Interviewer: The landmark of this site is a serine, the one on which bacterial acyl carrier protein normally bears its phosphopantetheine arm. That protein is our target: METKFLEQFTELLEMEQPVKLNDIFREYENWDSLAYLSVISFVDEEYGIVIPREEFGKMKTVKDIIDYIAANS

The starting binder is an antibody Fv, numbered sequentially along each chain: VH: EVQLVQSGAEVKKPGSSVKVSCKASGGTSRYPLYSWVRQAPGQGLEWMGAIFAKLGLANYAQKFQGRVTITADESTSTAYMELSSLRSEDTAVYYCARLQRKKGRKSYWGQGTLVTVSS VL: NFMLTQPHSVSESPGKTVTISCTRSSGSTDSYYIQWYQQRPGSAPTTVIYESPHSRSGVPDRFSGSIDSSSNSASLTISGLKTEDEADYYCQSEEIYDALFIFGGGTKLTVL

The predicted pose of the binder on its target:
């Protein structure tokens, strides 16, 4: 799951370099509204989980997203 | 590359509605976001709203809440903006734009659609 | 719910450097970023620059952007000014969670 998620997240955000677990995603050069909405939609489509805005606001790293998915699966 | 082609100019009477289309071609995007911006003669750019097409999720500037409806048709790669209860101050060029995540976070803009509201 | 303030006009001679400011009235540090658009008369706007922690892509080297979060401001700097740079320039910020976009009033750049 972790490896597949990282590959999909890299593609989703069209990153020039592979995404890492401990990346702080809001520090990405291309983090914007489209990035946020794409991540929310992707998690919903792939895992059936709707991340509330308040809960997403607490997340800092890519690993935080993965941990949330695992805890709510 | 993405090209956005908008529907043609319209002349409308006060109190009526207008619906402007914006067809995207070229490029691939899993989650397109379309934005609508207008510009009255001699004035600056004014954001009206946007739609995240995949979810049909639209958000509007407070000024236009209740008068604007933004929709998208994924099958035709077309976004629409409908503005109701038109007034003379709604006379403007209406632009659609589509955000891209690639190099430079470049936005692609349509050619603009002139809507003239006159009594 | 914020406003972006730009000077109404700026002017400078060819070959010189000009800076256009954009000040945000209020906001949360976790929910916005700044982009710049150029618009020539009779044309649709085009993106000329965006800026997050001093990273850049996709623009000529003589265009640069900066952000000063302590003053809630951004700046577009154009060095080696050319007559073709004469245009209106708009800053734009967004509230990320709401996909809400706000434009500054625009700055007319005159190259004399």
């Amino acid at each position: 799951m972790e490896t597949k998620f990282l590959e999909q997240f890299t593609e989703l955000l069209e990153m020039e370099q592979p995404v890492k677990l401990n990346d702080i995603f809001r520090e990405y050069e291309n983090w914007d509204s489209l990035a946020y909405l794409s991540v929310i939609s992707f998690v919903d489509e792939e895992y059936g989980i709707v991340i509330p805005r308040e809960e997403f606001g607490k997340m800092k790293t890519v690993k935080d997203i993965i941990d949330y998915i695992a805890a709510n699966s | 590359e993405v090209q956005l082609v908008q529907s043609g100019a319209e002349v409308k009477k006060p109190g009526s509605s207008v619906k402007v289309s914006c067809k995207a071609s070229g490029g691939t995007s899993r989650y397109p976001l379309y934005s609508w911006v207008r510009q009255a003669p001699g004035q600056g750019l004014e954001w009206m709203g946007a739609i995240f097409a995949k979810l049909g999720l639209a958000n509007y500037a407070q000024k236009f809440q209740g008068r604007v409806t933004i929709t998208a048709d994924e099958s035709t790669s077309t976004a629409y903006m409908e503005l109701s209860s038109l007034r003379s101050e709604d006379t403007a060029v209406y632009y659609c734009a589509r955000l891209q995540r690639k190099k430079g976070r470049k936005s692609y803009w349509g050619q603009g659609t002139l809507v003239t509201v006159s009594s | 719910n914020f406003m972006l303030t730009q000077p109404h006009s700026v002017s400078e001679s060819p070959g010189k450097t000009v800076t256009i400011s954009c000040t945000r009235s209020s906001g949360s540090t976790d929910s916005y970023y700044i982009q710049w658009y150029q618009q020539r008369p009779g044309s649709a706007p085009t993106t000329v620059i965006y800026e997050s922690p001093h990273s850049r892509s996709g623009v000529p080297d003589r265009f640069s952007g900066s952000i000063d979060s302590s003053s809630n401001s951004a700046s577009l700097t154009i060095s080696g000014l050319k007559t073709e740079d004469e245009a209106d320039y708009y800053c734009q910020s967004e509230e990320i969670y709401d996909a809400l976009f706000i434009f500054g009033g625009g700055t007319k750049l005159t190259v004399l």

How do they meet?

Designer: All structures and binding changes here are computed predictions, with nothing measured at the bench. The light chain sits over that serine, target S33, and reaches target R53. The heavy chain lays aromatic rings along the helix that follows, with positive side chains facing target D32, E45 and E46.

Interviewer: The first candidate combines heavy K54→R with light I96→Q. What happens?

Designer: Heavy K54 forms a salt bridge with target E45, while light I96 rests against target D32, S33 and Y36, its backbone hydrogen-bonded to S33. Predicted binding is far weaker, and the start remains the baseline. No reliable pose emerges. Polar glutamine may pack poorly there, but either mutation could be responsible.

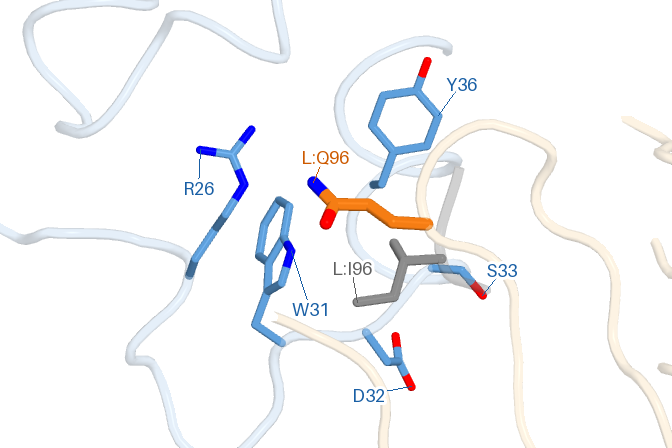
Light I96→Q near target R26, W31, D32, S33 and Y36, with the old side chain gray, the new one orange and target residues blue. These views use one predicted model apiece and draw its polar contacts as dashes; a bond that most other predictions lack is treated as absent in the text.

Interviewer: What about heavy Y31→K with light F101→T?

Designer: Heavy Y31 lies against target L12, S38 and S41 and hydrogen-bonds to E45; light F101 only grazes target S33. The pair gives much lower predicted affinity and no trustworthy arrangement. Losing the tyrosine's broad ring is a plausible cause, though the phenylalanine might support the antibody's own structure.

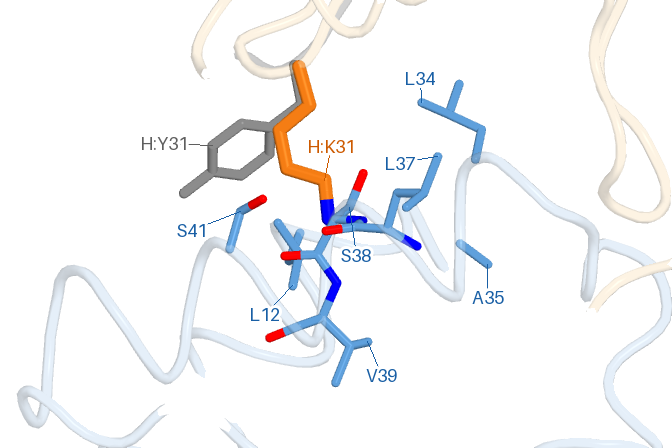
Heavy Y31→K, overlaid on the earlier pose, near target L12, S38 and S41.

Interviewer: And heavy R101→T with light E94→S?

Designer: Heavy R101 pairs with target D32, hydrogen-bonds to L13 and N30, and touches L34 and A35. Light E94 hydrogen-bonds to target S33, close to the like-charged D32. Predicted binding is far weaker, and the antibody cannot be placed confidently. The shorter side chains probably cannot reach those partners, but their effects are inseparable.

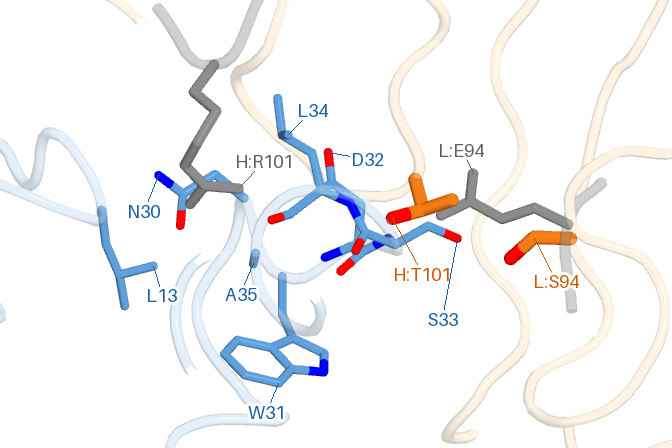
Heavy R101→T and light E94→S, overlaid on the earlier pose, near target L13, N30, D32 and S33.

Interviewer: How does light D98→I fare?

Designer: The aspartate makes a salt bridge with target R53. Replacing it makes predicted binding far stronger, and this becomes the baseline. Isoleucine finds no lasting contact, but the pose shifts: heavy L55 meets target I40 and S41, while heavy R101 loses some contact with target L13 and N30. Perhaps the short aspartate's bridge holds the antibody in a less favorable position.

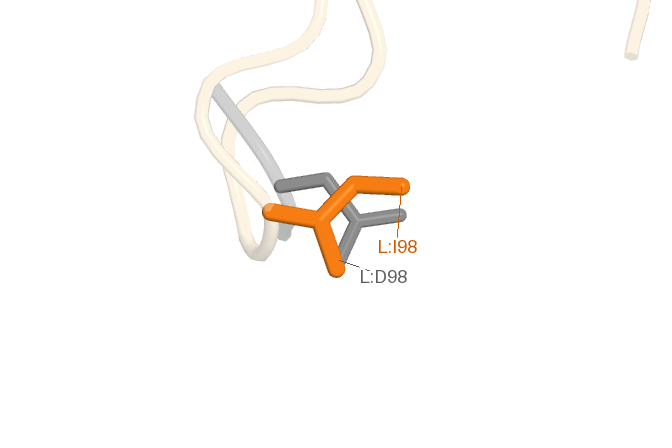
Light D98→I, with the old binder overlaid on the new pose and no target residue near enough to draw.

Interviewer: What does light Y33→I do?

Designer: That tyrosine leans on target D32. Predicted affinity is essentially unchanged, so the baseline stays. Isoleucine touches the same residue, and the pose shifts, trading heavy L55's packing for a salt bridge between heavy K54 and target E45. The ring seems dispensable.

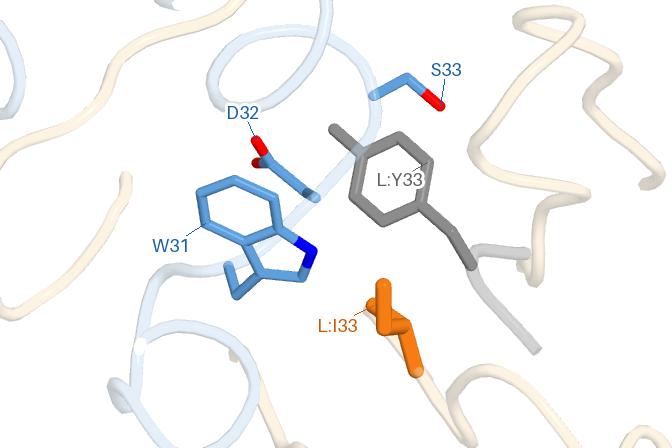
Light Y33→I beside target W31, D32 and S33.

Interviewer: Suppose heavy L55→F comes with heavy R101→S.

Designer: The leucine contacts target I40 and S41; the arginine bridges to target D32, hydrogen-bonds to the N30 backbone and touches L34 and A35. This candidate has far lower predicted affinity. Phenylalanine retains only target S41, and serine offers just a hydrogen bond to target D32. Both candidates lacking heavy R101 suffer badly, suggesting its charge and reach matter, although neither isolates it.

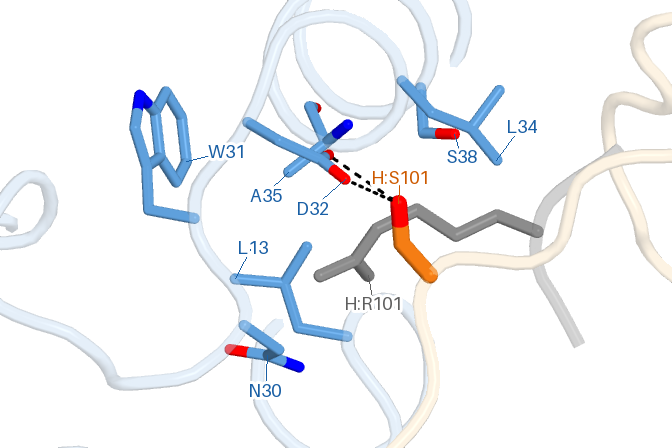
Heavy R101→S near target N30, D32, L34 and A35.

Interviewer: And light A99→L?

Designer: The alanine has no consistent contact with the target. With leucine, predicted binding is stronger, and the mutation joins the baseline. It brushes target S33 and L37, while heavy Y31 gains contacts with target F42 and E45, heavy K54 bridges to target E45, and heavy L55 loses its packing. The benefit may come as much from that readjustment as from the added nonpolar surface.

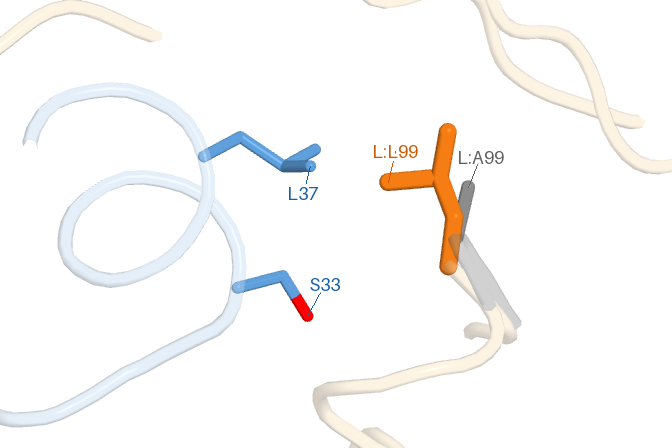
Light A99→L near target S33 and L37, with the old binder overlaid on the new pose.

Interviewer: What comes of heavy K102→G?

Designer: The lysine only skims target E14. Predicted affinity is lower, so lysine stays. Glycine skims the same residue, but contacts disappear elsewhere, including heavy Y31's hydrogen bond to the target F42 backbone and heavy L57's packing against target L37. Glycine may loosen the loop; the local contacts alone don't explain it.

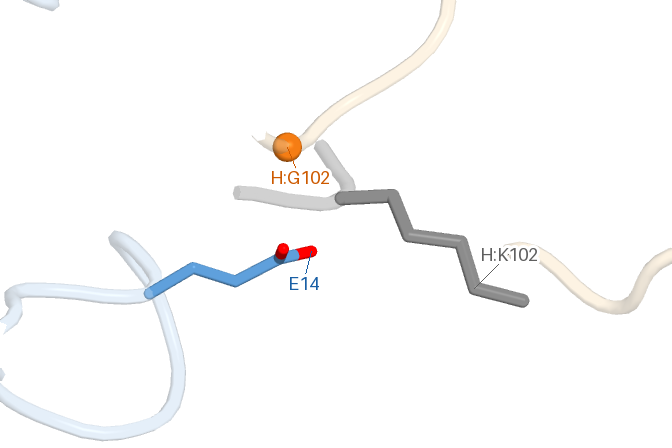
Heavy K102→G beside target E14.

Interviewer: How about light Y33→I together with light I98→E?

Designer: Light Y33 now touches target N30 and D32, and light I98 hardly reaches target R53. Predicted binding comes out stronger, and both mutations carry forward. The new isoleucine keeps the target D32 contact, glutamate forms a salt bridge with target R53, and light Y97 gains hydrogen bonds to target W31 and R53. Being longer than aspartate, glutamate may make that bridge without constraining the pose. Still, light Y33→I is neutral alone only on an earlier baseline, so the credit belongs to the pair.

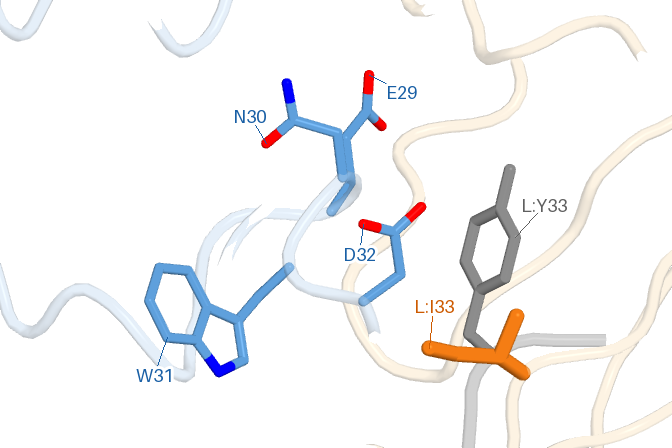
Light Y33→I near target E29, N30, W31 and D32.

Interviewer: What follows from heavy R30→K?

Designer: The arginine forms salt bridges with target E45 and E46. Predicted affinity holds about level, and the baseline stands. Lysine just grazes target E45, while contacts elsewhere come and go, with heavy K103 gaining a backbone hydrogen bond to target E14. Either the bridges contribute little or the rearrangement compensates.

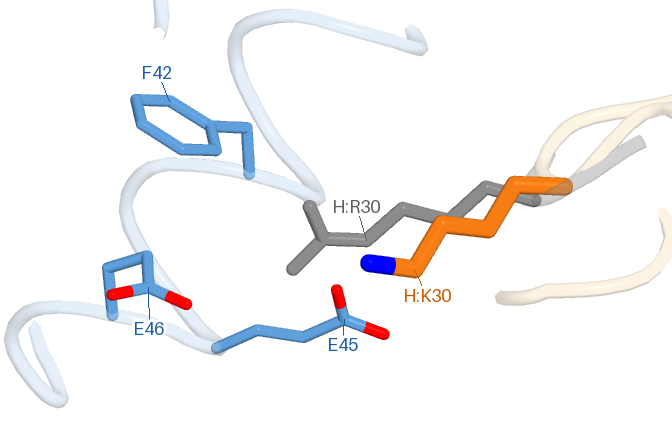
Heavy R30→K near target F42, E45 and E46.

Interviewer: And light H54→K?

Designer: The histidine rests on target E27. There is no real change in predicted binding, so it stays. Despite the nearby acids, lysine finds no stable partner, perhaps because its flexible tip remains in water.

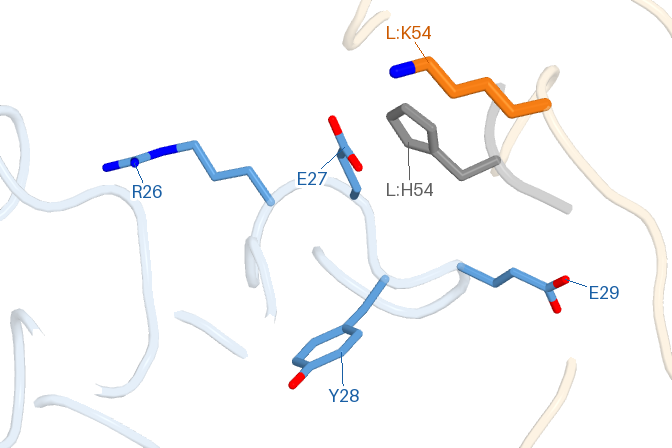
Light H54→K near target R26, E27, Y28 and E29.

Interviewer: Where does light Y97→W lead?

Designer: The tyrosine hydrogen-bonds to target R26 and W31, nestles against Y36 and F56, and bonds to R53 through its backbone. Predicted binding is weaker with tryptophan, which is dropped. The larger ring contacts target Y36, R53, F56 and G57, but the hydrogen bonds vanish. This spot appears to favor a ring tipped with a hydroxyl.

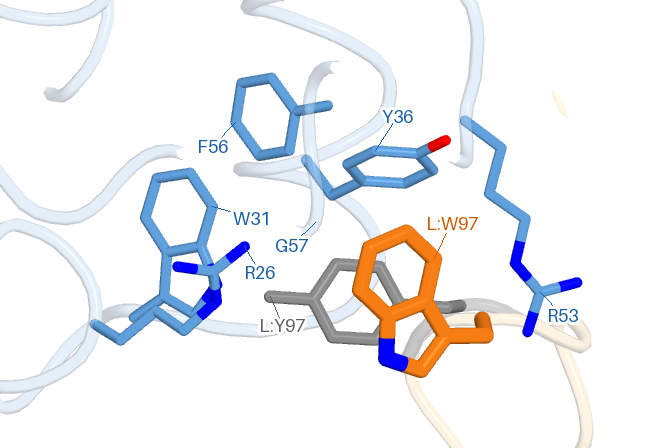
Light Y97→W among target R26, W31, Y36, R53, F56 and G57.

Interviewer: What about heavy P32→Y?

Designer: The proline makes no steady contact with the target. Predicted affinity is higher, and tyrosine enters the baseline. It only brushes target L34. Elsewhere, heavy K54, L55 and K103 gain contacts with target E45, S41 and E14 respectively, while heavy F52 and R101 let go of target L34. The effect may be indirect, through a change in loop shape.

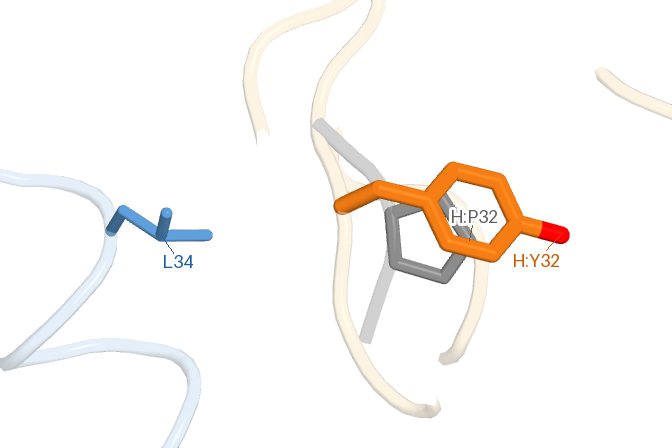
Heavy P32→Y beside target L34.

Interviewer: How does light H54→K behave on this baseline?

Designer: Here the histidine touches target E27 and E29. Predicted binding is again about the same, and histidine is retained. Lysine remains unpartnered; light I96 gains a backbone hydrogen bond to target S33, while light S52 loses one to target E29. Opposite charge nearby is apparently not enough.

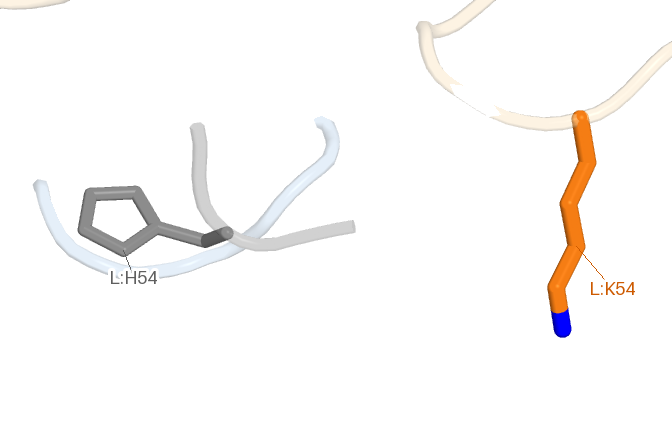
Light H54→K, with the old binder overlaid on the new pose and no target residue near enough to draw.

Interviewer: And light I96→Y?

Designer: The isoleucine fits against target W31, D32, S33 and Y36. Predicted affinity is far lower, leaving the baseline as it is. Tyrosine touches target W31 and D32 and makes a backbone hydrogen bond to S33, but no longer packs against S33 or Y36. Together with the glutamine candidate, this suggests a preference for a compact, nonpolar side chain.

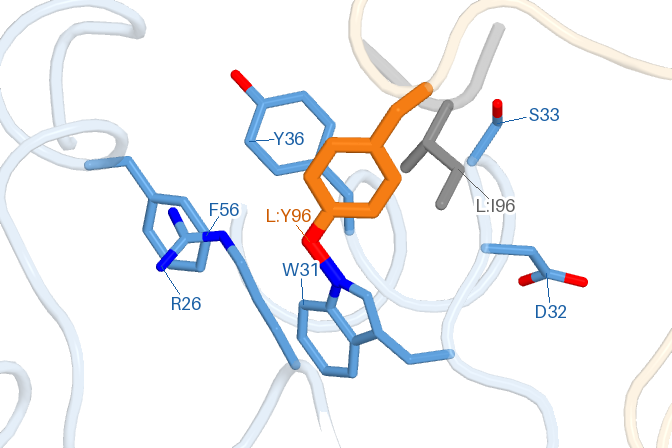
Light I96→Y near target W31, D32, S33 and Y36.

Interviewer: Which design comes out best overall?

Designer: The one carrying heavy P32→Y with light Y33→I, D98→E and A99→L. Its interface is confidently modelled, and its predicted binding is far stronger than at the start: VH: EVQLVQSGAEVKKPGSSVKVSCKASGGTSRYYLYSWVRQAPGQGLEWMGAIFAKLGLANYAQKFQGRVTITADESTSTAYMELSSLRSEDTAVYYCARLQRKKGRKSYWGQGTLVTVSS VL: NFMLTQPHSVSESPGKTVTISCTRSSGSTDSYIIQWYQQRPGSAPTTVIYESPHSRSGVPDRFSGSIDSSSNSASLTISGLKTEDEADYYCQSEEIYELLFIFGGGTKLTVL

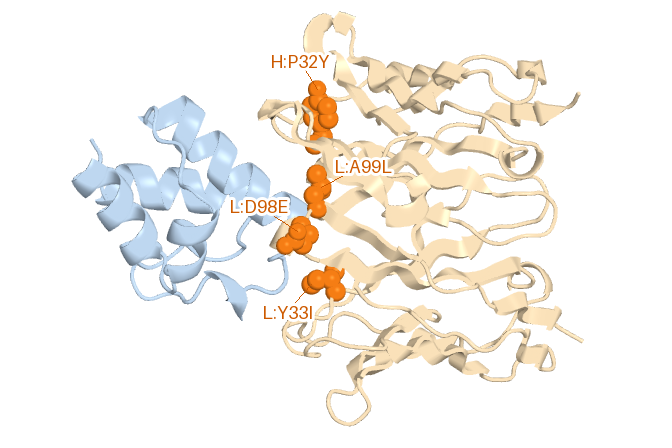
The final complex, with the target pale blue, the binder pale orange and side chains that differ from the start as orange spheres.

Interviewer: So what does this target want from a binder?

Designer: The predictions favor compact, nonpolar light I96 beside target S33 and Y36, and light Y97 with its hydrogen-bonding ring. They favor leucine at light 99, near target L37, and glutamate or isoleucine over aspartate at light 98, near target R53.

On the heavy chain, they appear to favor long, positive R101 facing target D32 and aromatic Y31 against target S38 and S41, though that evidence comes from paired mutations. Tyrosine at heavy 32 helps with little direct contact. Heavy 30 and light 54 tolerate lysine without benefit, and light 33 accepts isoleucine.

They argue against bulkier replacements at light 96 and 97, glycine at heavy 102, and assuming that a salt bridge helps simply because it forms.